Mutating a minibinder against a Burkholderiaceae response regulator receiver domain

The starting design is a 68-residue helical minibinder docked on a response regulator receiver domain-containing protein from Burkholderiaceae. All structures and binding effects here are computed, not measured, and may be mistaken.

Target sequence: MLSVLMVEDEKGTAASWQAMCEMRGYATFSAANGKAALGILLANEVDVVVADRKMPDMSGCDLCYSLRNDRRLAEVVFILVSDDPSPPAFLYCDAILHKPLAASMLISEIDRIVAERDVNGRRKAARVAGLRY

Starting binder: PSLPERMFIQLIEKLKEEAKENKGKVDEEEAYRDFIRLVKEVQAENGALIPPSLIDEAYEIYLEMVFG

Computed backbone of the complex, before any changes:
Amino acid sequence: MLSVLMVEDEKGTAASWQAMCEMRGYATFSAANGKAALGILLANEVDVVVADRKMPDMSGCDLCYSLRNDRRLAEVVFILVSDDPSPPAFLYCDAILHKPLAASMLISEIDRIVAERDVNGRRKAARVAGLRY
Amino acid sequence: PSLPERMFIQLIEKLKEEAKENKGKVDEEEAYRDFIRLVKEVQAENGALIPPSLIDEAYEIYLEMVFG
């Protein structure tokens, strides 16, 4: 069973993302900031992180960079959520999704990335959902 | 200068050369792919990742060189 960590300081938004993933059959965790997210990542087996680009303590980009620099966490799937997903691409992330986040887009991207990893066994370059790069 | 600063300088030098070749010849998607290639070259040469703030800064500089 996949486990997904939502990193979002707005509780209604985090709860909405969790509900979407739980309907798909995923286990979920939530964190309101990057430090809390790192604590959860180190204490639990988390397969996917979905993080807001803008957070109080660090950006979602900085969180992803931290994961990639820790070999225990370097292969965790990272999906960035942003209200302005314009380039530069977050080349350390696996995908970027535009706010407001549609349930179908979130689940579709998680399923796509996980399926690609099962075939290739490698992290792919980030892409913006709905755009081709 | 620190390793991230040295890497940033190396990246800017590569971007200047790339911009000379690409000005007037590429769209934004092509410019982005070229940028990412050069970032990866610098990272491979140094065995380290470039911090996101420096990536963002370098990209803005590159777009200005190519499209400004």
């Amino acid at each position: 069973m996949l486990s997904v960590l939502m990193v979002e300081d707005e509780k209604g938004t985090a709860a909405s993302w969790q509900a979407m993933c739980e309907m798909r059959g995923y286990a979920t965790f939530s964190a309101a900031n990057g430090k809390a997210a790192l604590g959860i990542l180190l204490a639990n087996e988390v397969d996917v992180v979905v993080a807001d680009r803008k957070m109080p303590d660090m950006s979602g980009c900085d969180l992803c960079y931290s994961l990639r620099n820790d070999r225990r966490l370097a292969e965790v799937v990272f999906i960035l959520v942003s209200d302005d997903p314009s380039p530069p691409a977050f080349l350390y992330c696996d995908a970027i999704l535009h706010k407001p986040l549609a349930a179908s887009m979130l689940i579709s991207e998680i399923d796509r990335i996980v399926a690609e990893r099962d075939v290739n066994g490698r992290r792919k370059a980030a892409r913006v959902a709905g755009l081709r790069y | 200068p620190s390793l991230p600063e040295r890497m940033f300088i190396q990246l800017i030098e590569k971007l200047k050369e790339e911009a000379k070749e690409n000005k007037g010849k590429v769209d934004e998607e092509e410019a982005y792919r070229d940028f990412i290639r050069l970032v990866k070259e610098v990272q491979a040469e140094n065995g380290a990742l470039i911090p996101p703030s420096l990536i963002d800064e370098a990209y803005e500089i590159y777009l200005e060189m190519v499209f400004g």

From binder helix 2, Y32 rests on target P88, I36 lies against target L91, and Q43 hydrogen-bonds to target Y92. In the following loop, L49 touches target Y65 and Y92, the I50 backbone hydrogen-bonds to target Y92, and P51 meets target Y65. From helix 3, P52 covers target C61 and Y65, I55 sits on target P88 and L91, and Y59 reaches target P88. This design is the first lead, and each candidate is made from and compared with the current lead. All mutations are in the binder.

The first candidate is I55→W, replacing the helix 3 isoleucine that lies on target P88 and L91. Predicted affinity goes down. The model finds no reliable placement for this binder, so its contacts cannot be read. The indole is probably too bulky for the space that isoleucine fills.

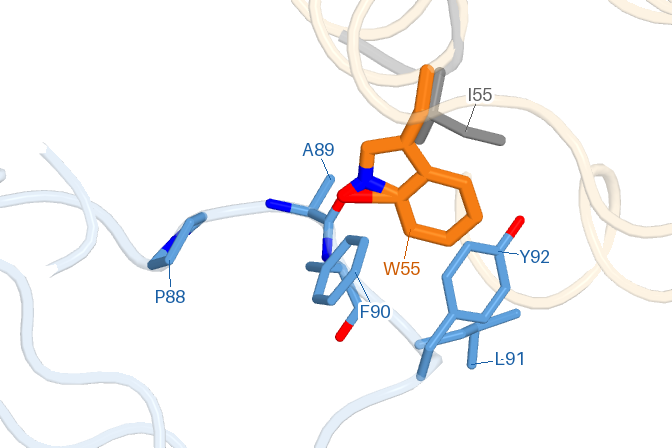
I55→W near target P88, L91 and Y92, with the old side chain in gray, the new one in orange and target residues in blue. The close-ups each come from a single predicted structure, whose polar contacts are dashed; only those that persist from model to model count as bonds in the text.

I50→A shortens the loop residue whose backbone hydrogen-bonds to target Y92. Against the target, this form is predicted to perform on a par with the current lead. A50 makes the same bond, which suggests that the main chain matters more here than the side chain. The lead keeps I50.

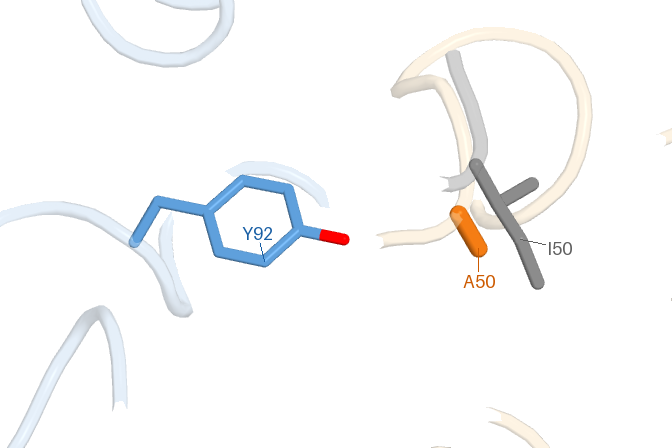
I50→A beside target Y92.

Q43→I removes the helix 2 amide that hydrogen-bonds to target Y92. The mutation is computed to enhance affinity, and this candidate becomes the current lead. I43 only grazes target Y92, while binder Y32 picks up target P87. The glutamine bond appears dispensable, and a nonpolar side chain may suit the edge of this hydrophobic patch, although such light contact hardly explains the gain.

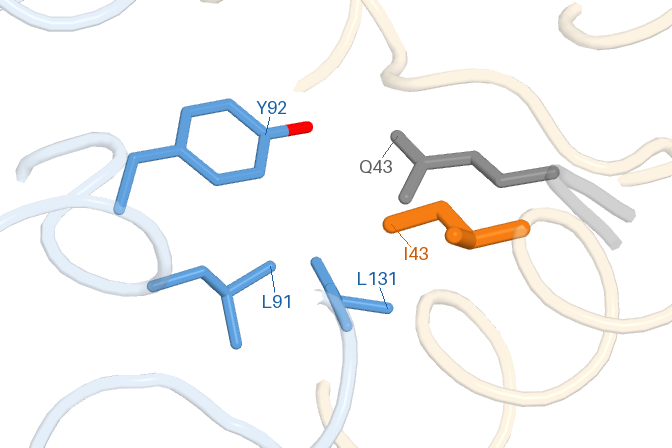
Q43→I with target L91, Y92 and L131.

P52→K replaces the proline at the start of helix 3, which covers target C61 and Y65. The binder bearing it is predicted to stick far worse than the current lead, and it has no dependable docked structure. A long, charged side chain probably fits badly where a compact ring lay close against the target.

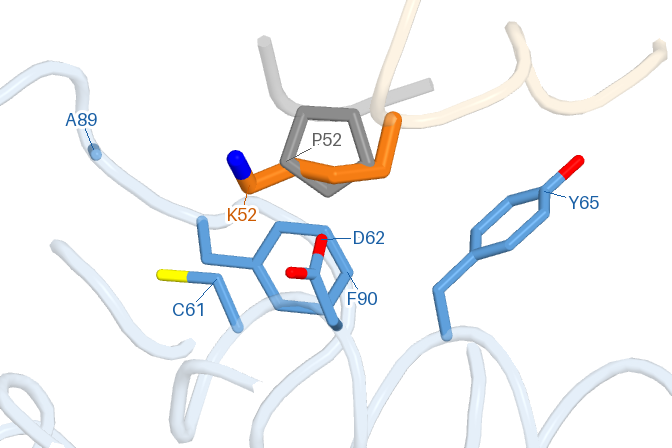
P52→K with target C61, D62 and Y65.

E28→K reverses the charge of a helix 2 residue that has no lasting contact with the target. Modelled binding improves greatly, and this is the new lead. K28 has no lasting contact either, but binder F35 and I36 now reach target P87, and binder P52 reaches target P88. The effect looks indirect. Removing one charge from the acidic run D27 to E30 might ease repulsion within the binder or with the target, though the contacts cannot establish that.

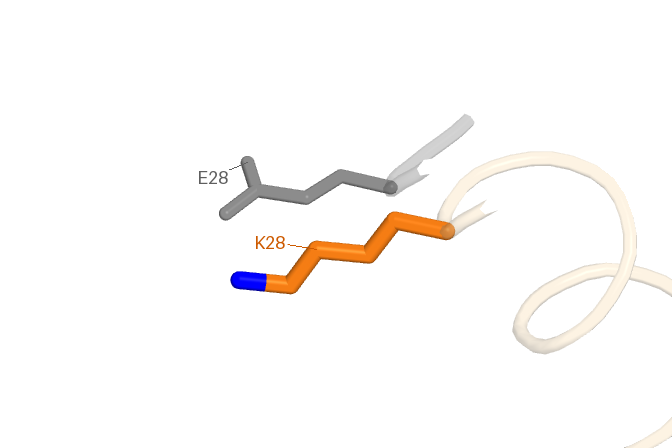
E28→K, with no target residue near enough to be drawn.

The next candidate is P4→G + Y32→L + I50→L + E60→K. In the current lead, Y32 lies on target P87 and F90, and the I50 backbone bonds to target Y92, while P4 in helix 1 and E60 in helix 3 make no regular target contact. Predicted affinity goes up, and all four mutations are carried forward. L32 touches the same residues as the tyrosine, L50 keeps the backbone bond, and G4 and K60 stay off the interface. Leucine is evidently an acceptable partner for the target's proline and phenyl rings, but the unchanged contacts do not show which mutation helps.

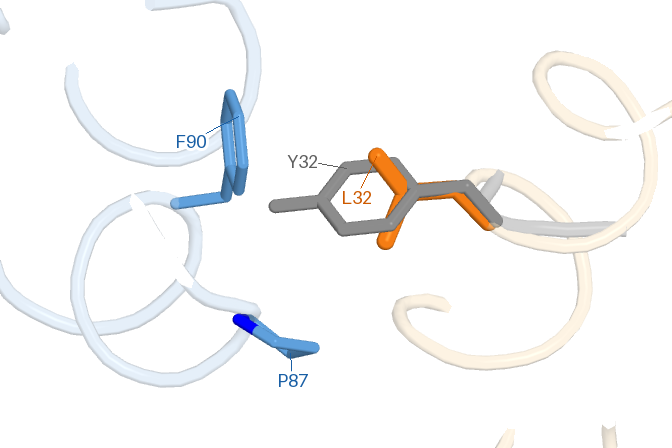
Y32→L against target P87 and F90, with the old binder laid onto the new pose.

I43→F + L49→N + P52→R + I55→V spans helix 2, the loop and helix 3. I43 brushes target Y92; L49 touches target Y65, R68 and Y92; P52 covers target C61, Y65 and P88; and I55 meets target P87, P88, L91 and Y92. This form is expected to perform far worse than the current lead. No trustworthy pose emerges. Arginine at 52 is a suspect, given the result with lysine, but no single mutation can be blamed.

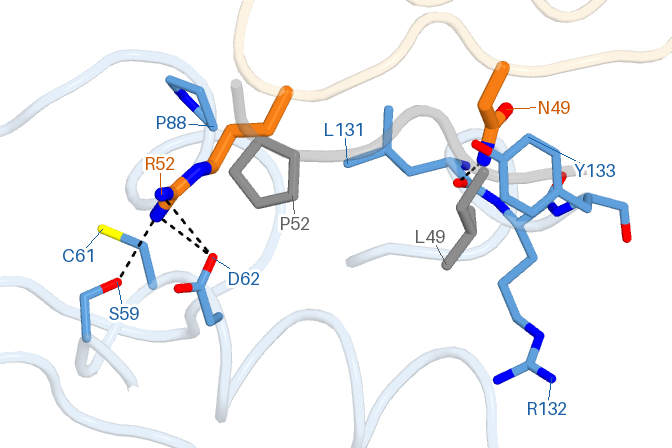
L49→N and P52→R, with target residues including C61, D62 and P88.

V39→Q changes a helix 2 valine that rests against target L91 in the current lead. The prediction marks it as strongly affinity-reducing, and the complex cannot be modelled with confidence. Glutamine is both longer and more polar than valine, and either property could be unwelcome beside the target's leucine.

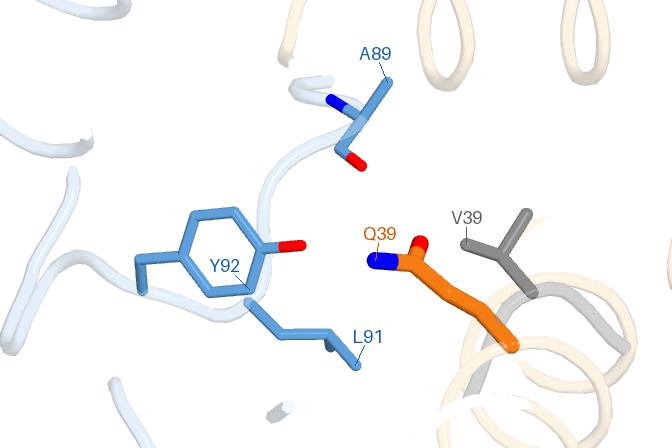
V39→Q with target A89, L91 and Y92.

D56→I replaces the helix 3 aspartate that hydrogen-bonds to target S86 and leans on target P88. This binder is predicted to hold the target far less well than the current lead. The pose shifts, and I56 lands on target A89. Binder L32 and I36 move to target Y133, giving up target F90 and P87 respectively, while F35 slides from target P87 to P88. Isoleucine cannot accept the serine's hydrogen bond, which may be what keeps the binder in register.

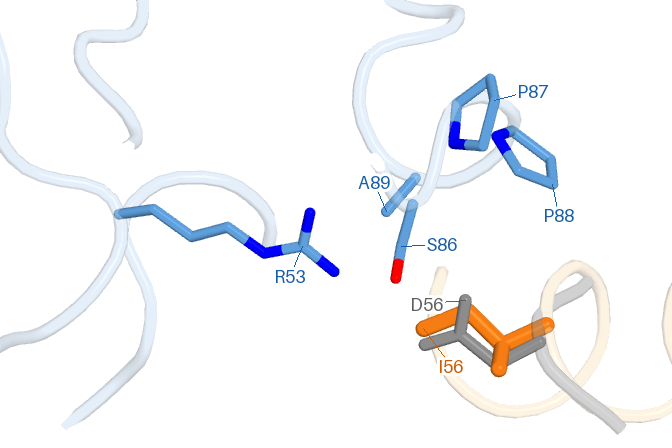
D56→I with target S86, P87, P88 and A89.

V39→L puts a larger hydrocarbon in place of the helix 2 valine on target L91. Computed binding worsens sharply. L39 still touches target L91, but binder L32 and I36 again trade target F90 and P87 for Y133, and the bond from binder D56 to target S86 disappears. Since glutamine also fares badly, size looks like the shared problem: a longer side chain may wedge helix 2 out of position.

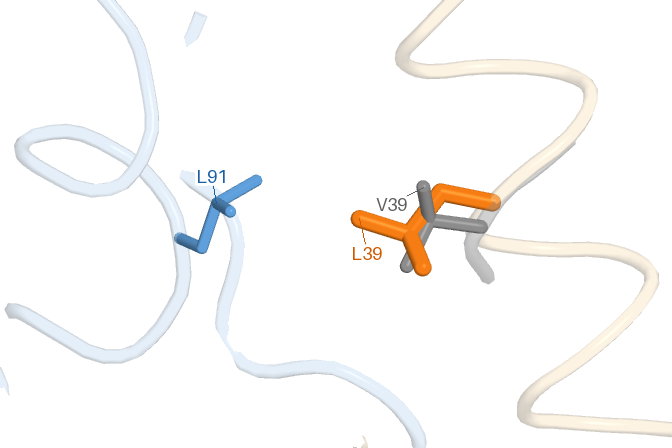
V39→L against target L91.

I43→K + I55→M + D56→A + Y59→F alters the light touch of I43 on target Y92 and much of the helix 3 face. There I55 meets target P87, P88, L91 and Y92, D56 engages target S86 and P88, and Y59 lies on target P87. Predicted affinity falls steeply, and no convincing complex forms in the model. Alanine cannot make the side-chain bond to target S86, which may contribute, but the four effects cannot be separated.

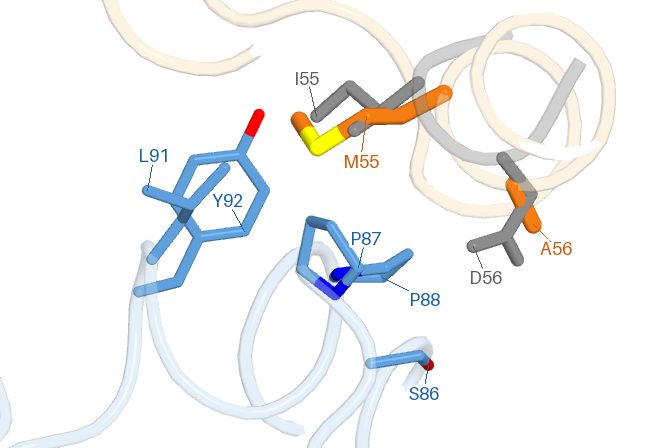
I55→M and D56→A with target S86, P87, P88, L91 and Y92.

I43→V trims the helix 2 residue that just reaches target Y92. In the model, this form performs worse than the current lead. V43 no longer holds any contact with the target. Valine has the same branching and nonpolar character, so the extra reach of isoleucine seems useful even at the rim of the site.

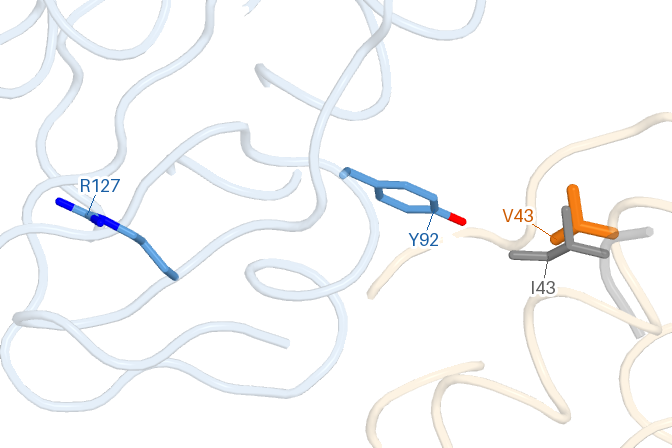
I43→V with target Y92 and R127.

L49→Q puts an amide in the loop position that lies against target Y65, R68 and Y92. Its predicted effect is a large reduction in affinity. Q49 keeps target Y92 and gains a hydrogen bond to target N69, but leaves target Y65 and R68. The new bond apparently does not repay the lost packing, perhaps especially that on the ring of target Y65.

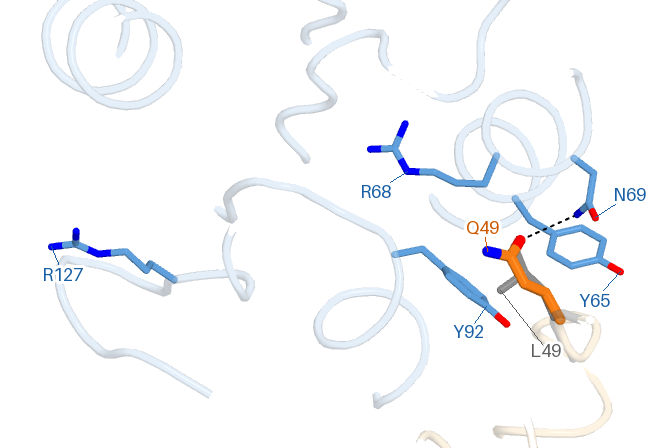
L49→Q among target Y65, R68, N69 and Y92.

D56→E lengthens the helix 3 acid that bonds to target S86 and touches target P88. The resulting binder is expected to stick less well than the current lead. E56 stays on target P88 but misses the serine. Binder I43 settles onto target Y92, while I36 loses target P87 and L91, and P52 loses target C61. Charge alone seems insufficient, as the added methylene probably misplaces the carboxylate.

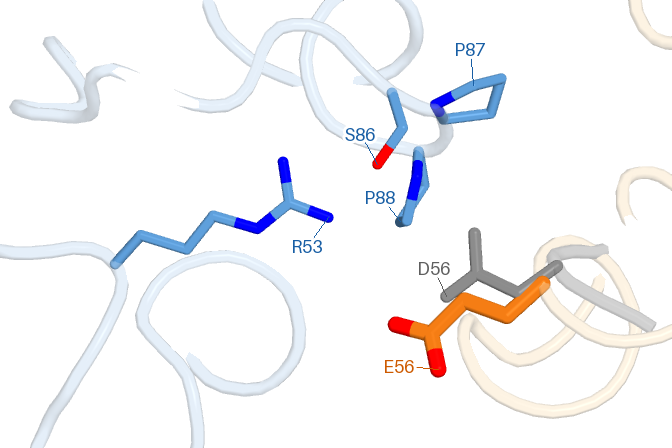
D56→E with target R53, S86, P87 and P88.

D56→H exchanges the same aspartate, with its contacts to target S86 and P88, for an imidazole. Binding worsens in the prediction. Although histidine can form hydrogen bonds, H56 finds no consistent partner on the target. Each single substitution here loses the bond to target S86, which points to a need for the particular length and geometry of aspartate.

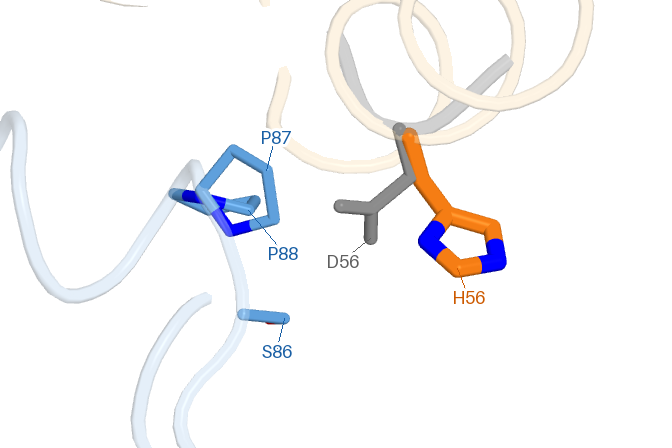
D56→H with target S86, P87 and P88.

Next comes E29→D + L49→N + P52→T + I55→V. E29 in helix 2 has no stable target contact; L49 touches target Y65, R68 and Y92; P52 covers target C61, Y65 and P88; and I55 meets target P87, P88, L91 and Y92. Predicted affinity stays about the same, so the current lead stands.

D29 remains off the interface. N49 loses target R68 and bonds to target N69, but unlike glutamine it keeps both tyrosines. T52 preserves the proline's contacts and adds a hydrogen bond to target D62. V55 gives up target Y92, which binder I43 now packs against. Compact replacements seem to preserve the fit, though gains may be offsetting losses. L49→N and I55→V also appeared in the earlier set with I43→F and P52→R, so suspicion for that result falls more on those two larger residues.

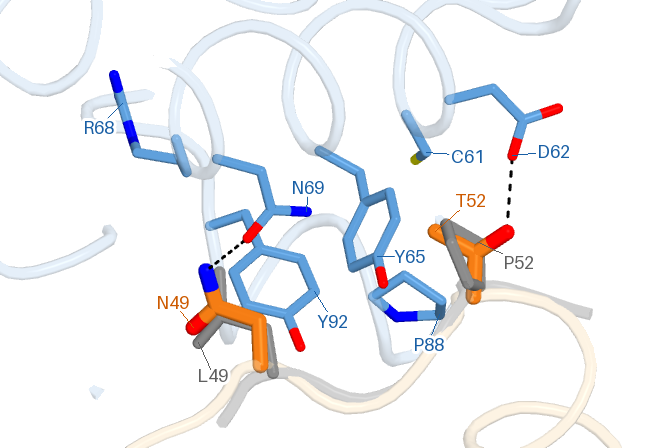
L49→N and P52→T with target C61, D62, Y65, N69 and Y92.

L32→V shortens the helix 2 residue that spans target P87 and F90. This form is predicted to bind less well than the current lead. V32 holds on to target F90 but loses P87. Valine is probably too short to cover both rings, as leucine and the earlier tyrosine do.

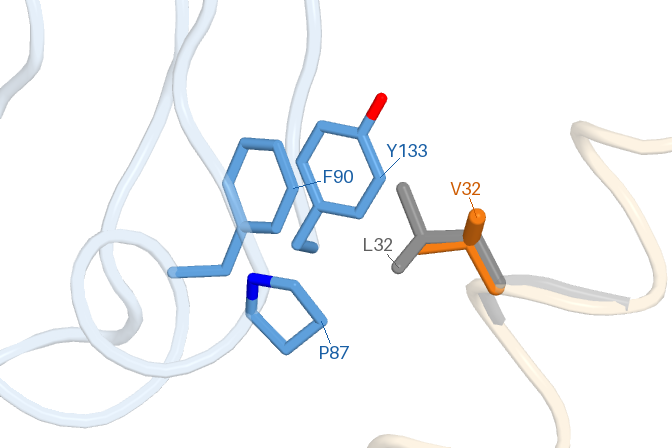
L32→V with target P87, F90 and Y133.

I55→L swaps in an isomer at the helix 3 position that meets target P87, P88, L91 and Y92. The change is computed to be strongly affinity-reducing. L55 retains the other partners but loses target P87. With volume unchanged, shape is the likely cause. Isoleucine and valine both branch at the beta carbon, whereas leucine, methionine and tryptophan do not, although valine and methionine were seen only in combinations.

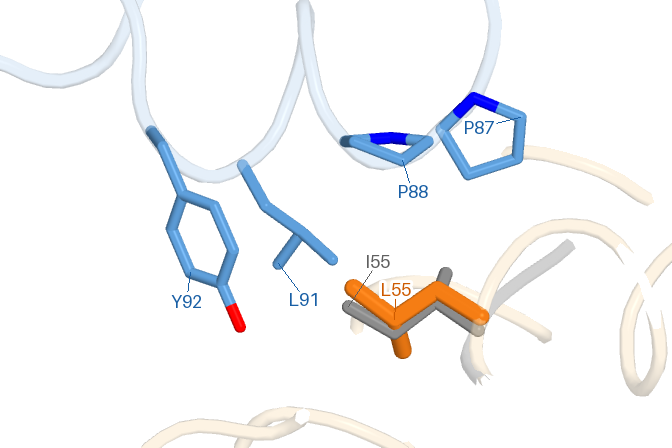
I55→L with target P87, P88, L91 and Y92.

L32→K places a charge in the helix 2 position over target P87 and F90. The binder bearing it is predicted to stick far worse than the current lead. K32 touches target P87 but not F90. Binder I36 loses target P87 and L91, and D56 loses its bond to target S86, although I43 gains packing on target Y92. A flexible, charged side chain probably covers this nonpolar surface poorly and unsettles the neighboring contacts.

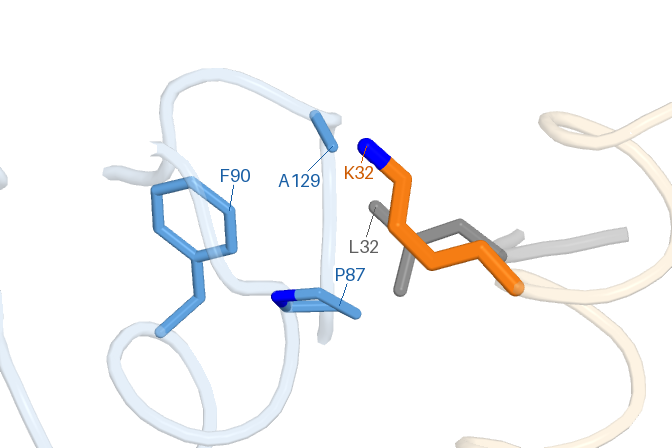
L32→K with target P87, F90 and A129.

The best design overall carries P4→G + E28→K + Y32→L + Q43→I + I50→L + E60→K. It is predicted to bind far better than the starting design, and its interface is modelled with confidence.

Final binder: PSLGERMFIQLIEKLKEEAKENKGKVDKEEALRDFIRLVKEVIAENGALLPPSLIDEAYKIYLEMVFG

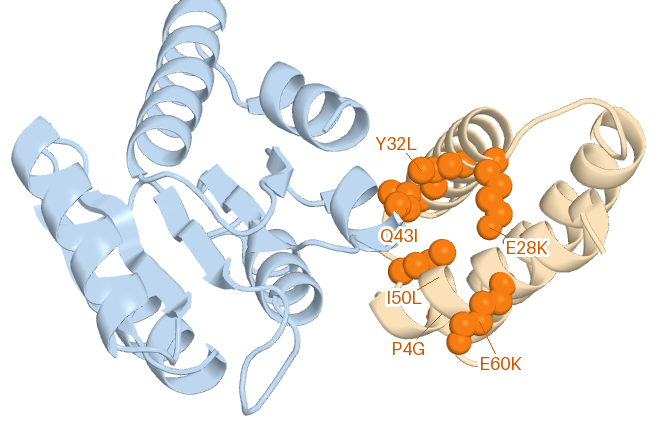
The whole final complex, with the target in pale blue, the binder in pale orange and the side chains that differ from the start as orange spheres.

The predictions favor a binder that lays closely fitted, mostly nonpolar side chains over target P87, P88, F90, L91 and Y92. Binder L32, F35, I36, V39 and K40 do this from helix 2, and I55 and Y59 from helix 3. Position 32 does best with an uncharged residue long enough to span target P87 and F90, position 39 with a small valine, and position 55 with a beta-branched residue, isoleucine being the best supported. At the rim, position 43 prefers isoleucine to glutamine or valine.

Around target C61 and Y65, the favored arrangement is binder L49, P51 and a compact residue at 52. Asparagine at 49 and threonine at 52 are tolerated within one combination. Two hydrogen bonds accompany the packing: one from binder D56 to target S86, which no tested replacement is seen to reproduce, and one from the backbone of position 50 to target Y92, which survives with alanine, isoleucine or leucine. Away from the contact surface, lysine is strongly favored over glutamate at 28.

The predictions argue against longer side chains at 39, long basic ones at 52, valine or lysine at 32, glutamine at 49, leucine or tryptophan at 55, and replacing the aspartate at 56. On this target, even a chemically conservative swap can be costly in the model when it changes reach or branching.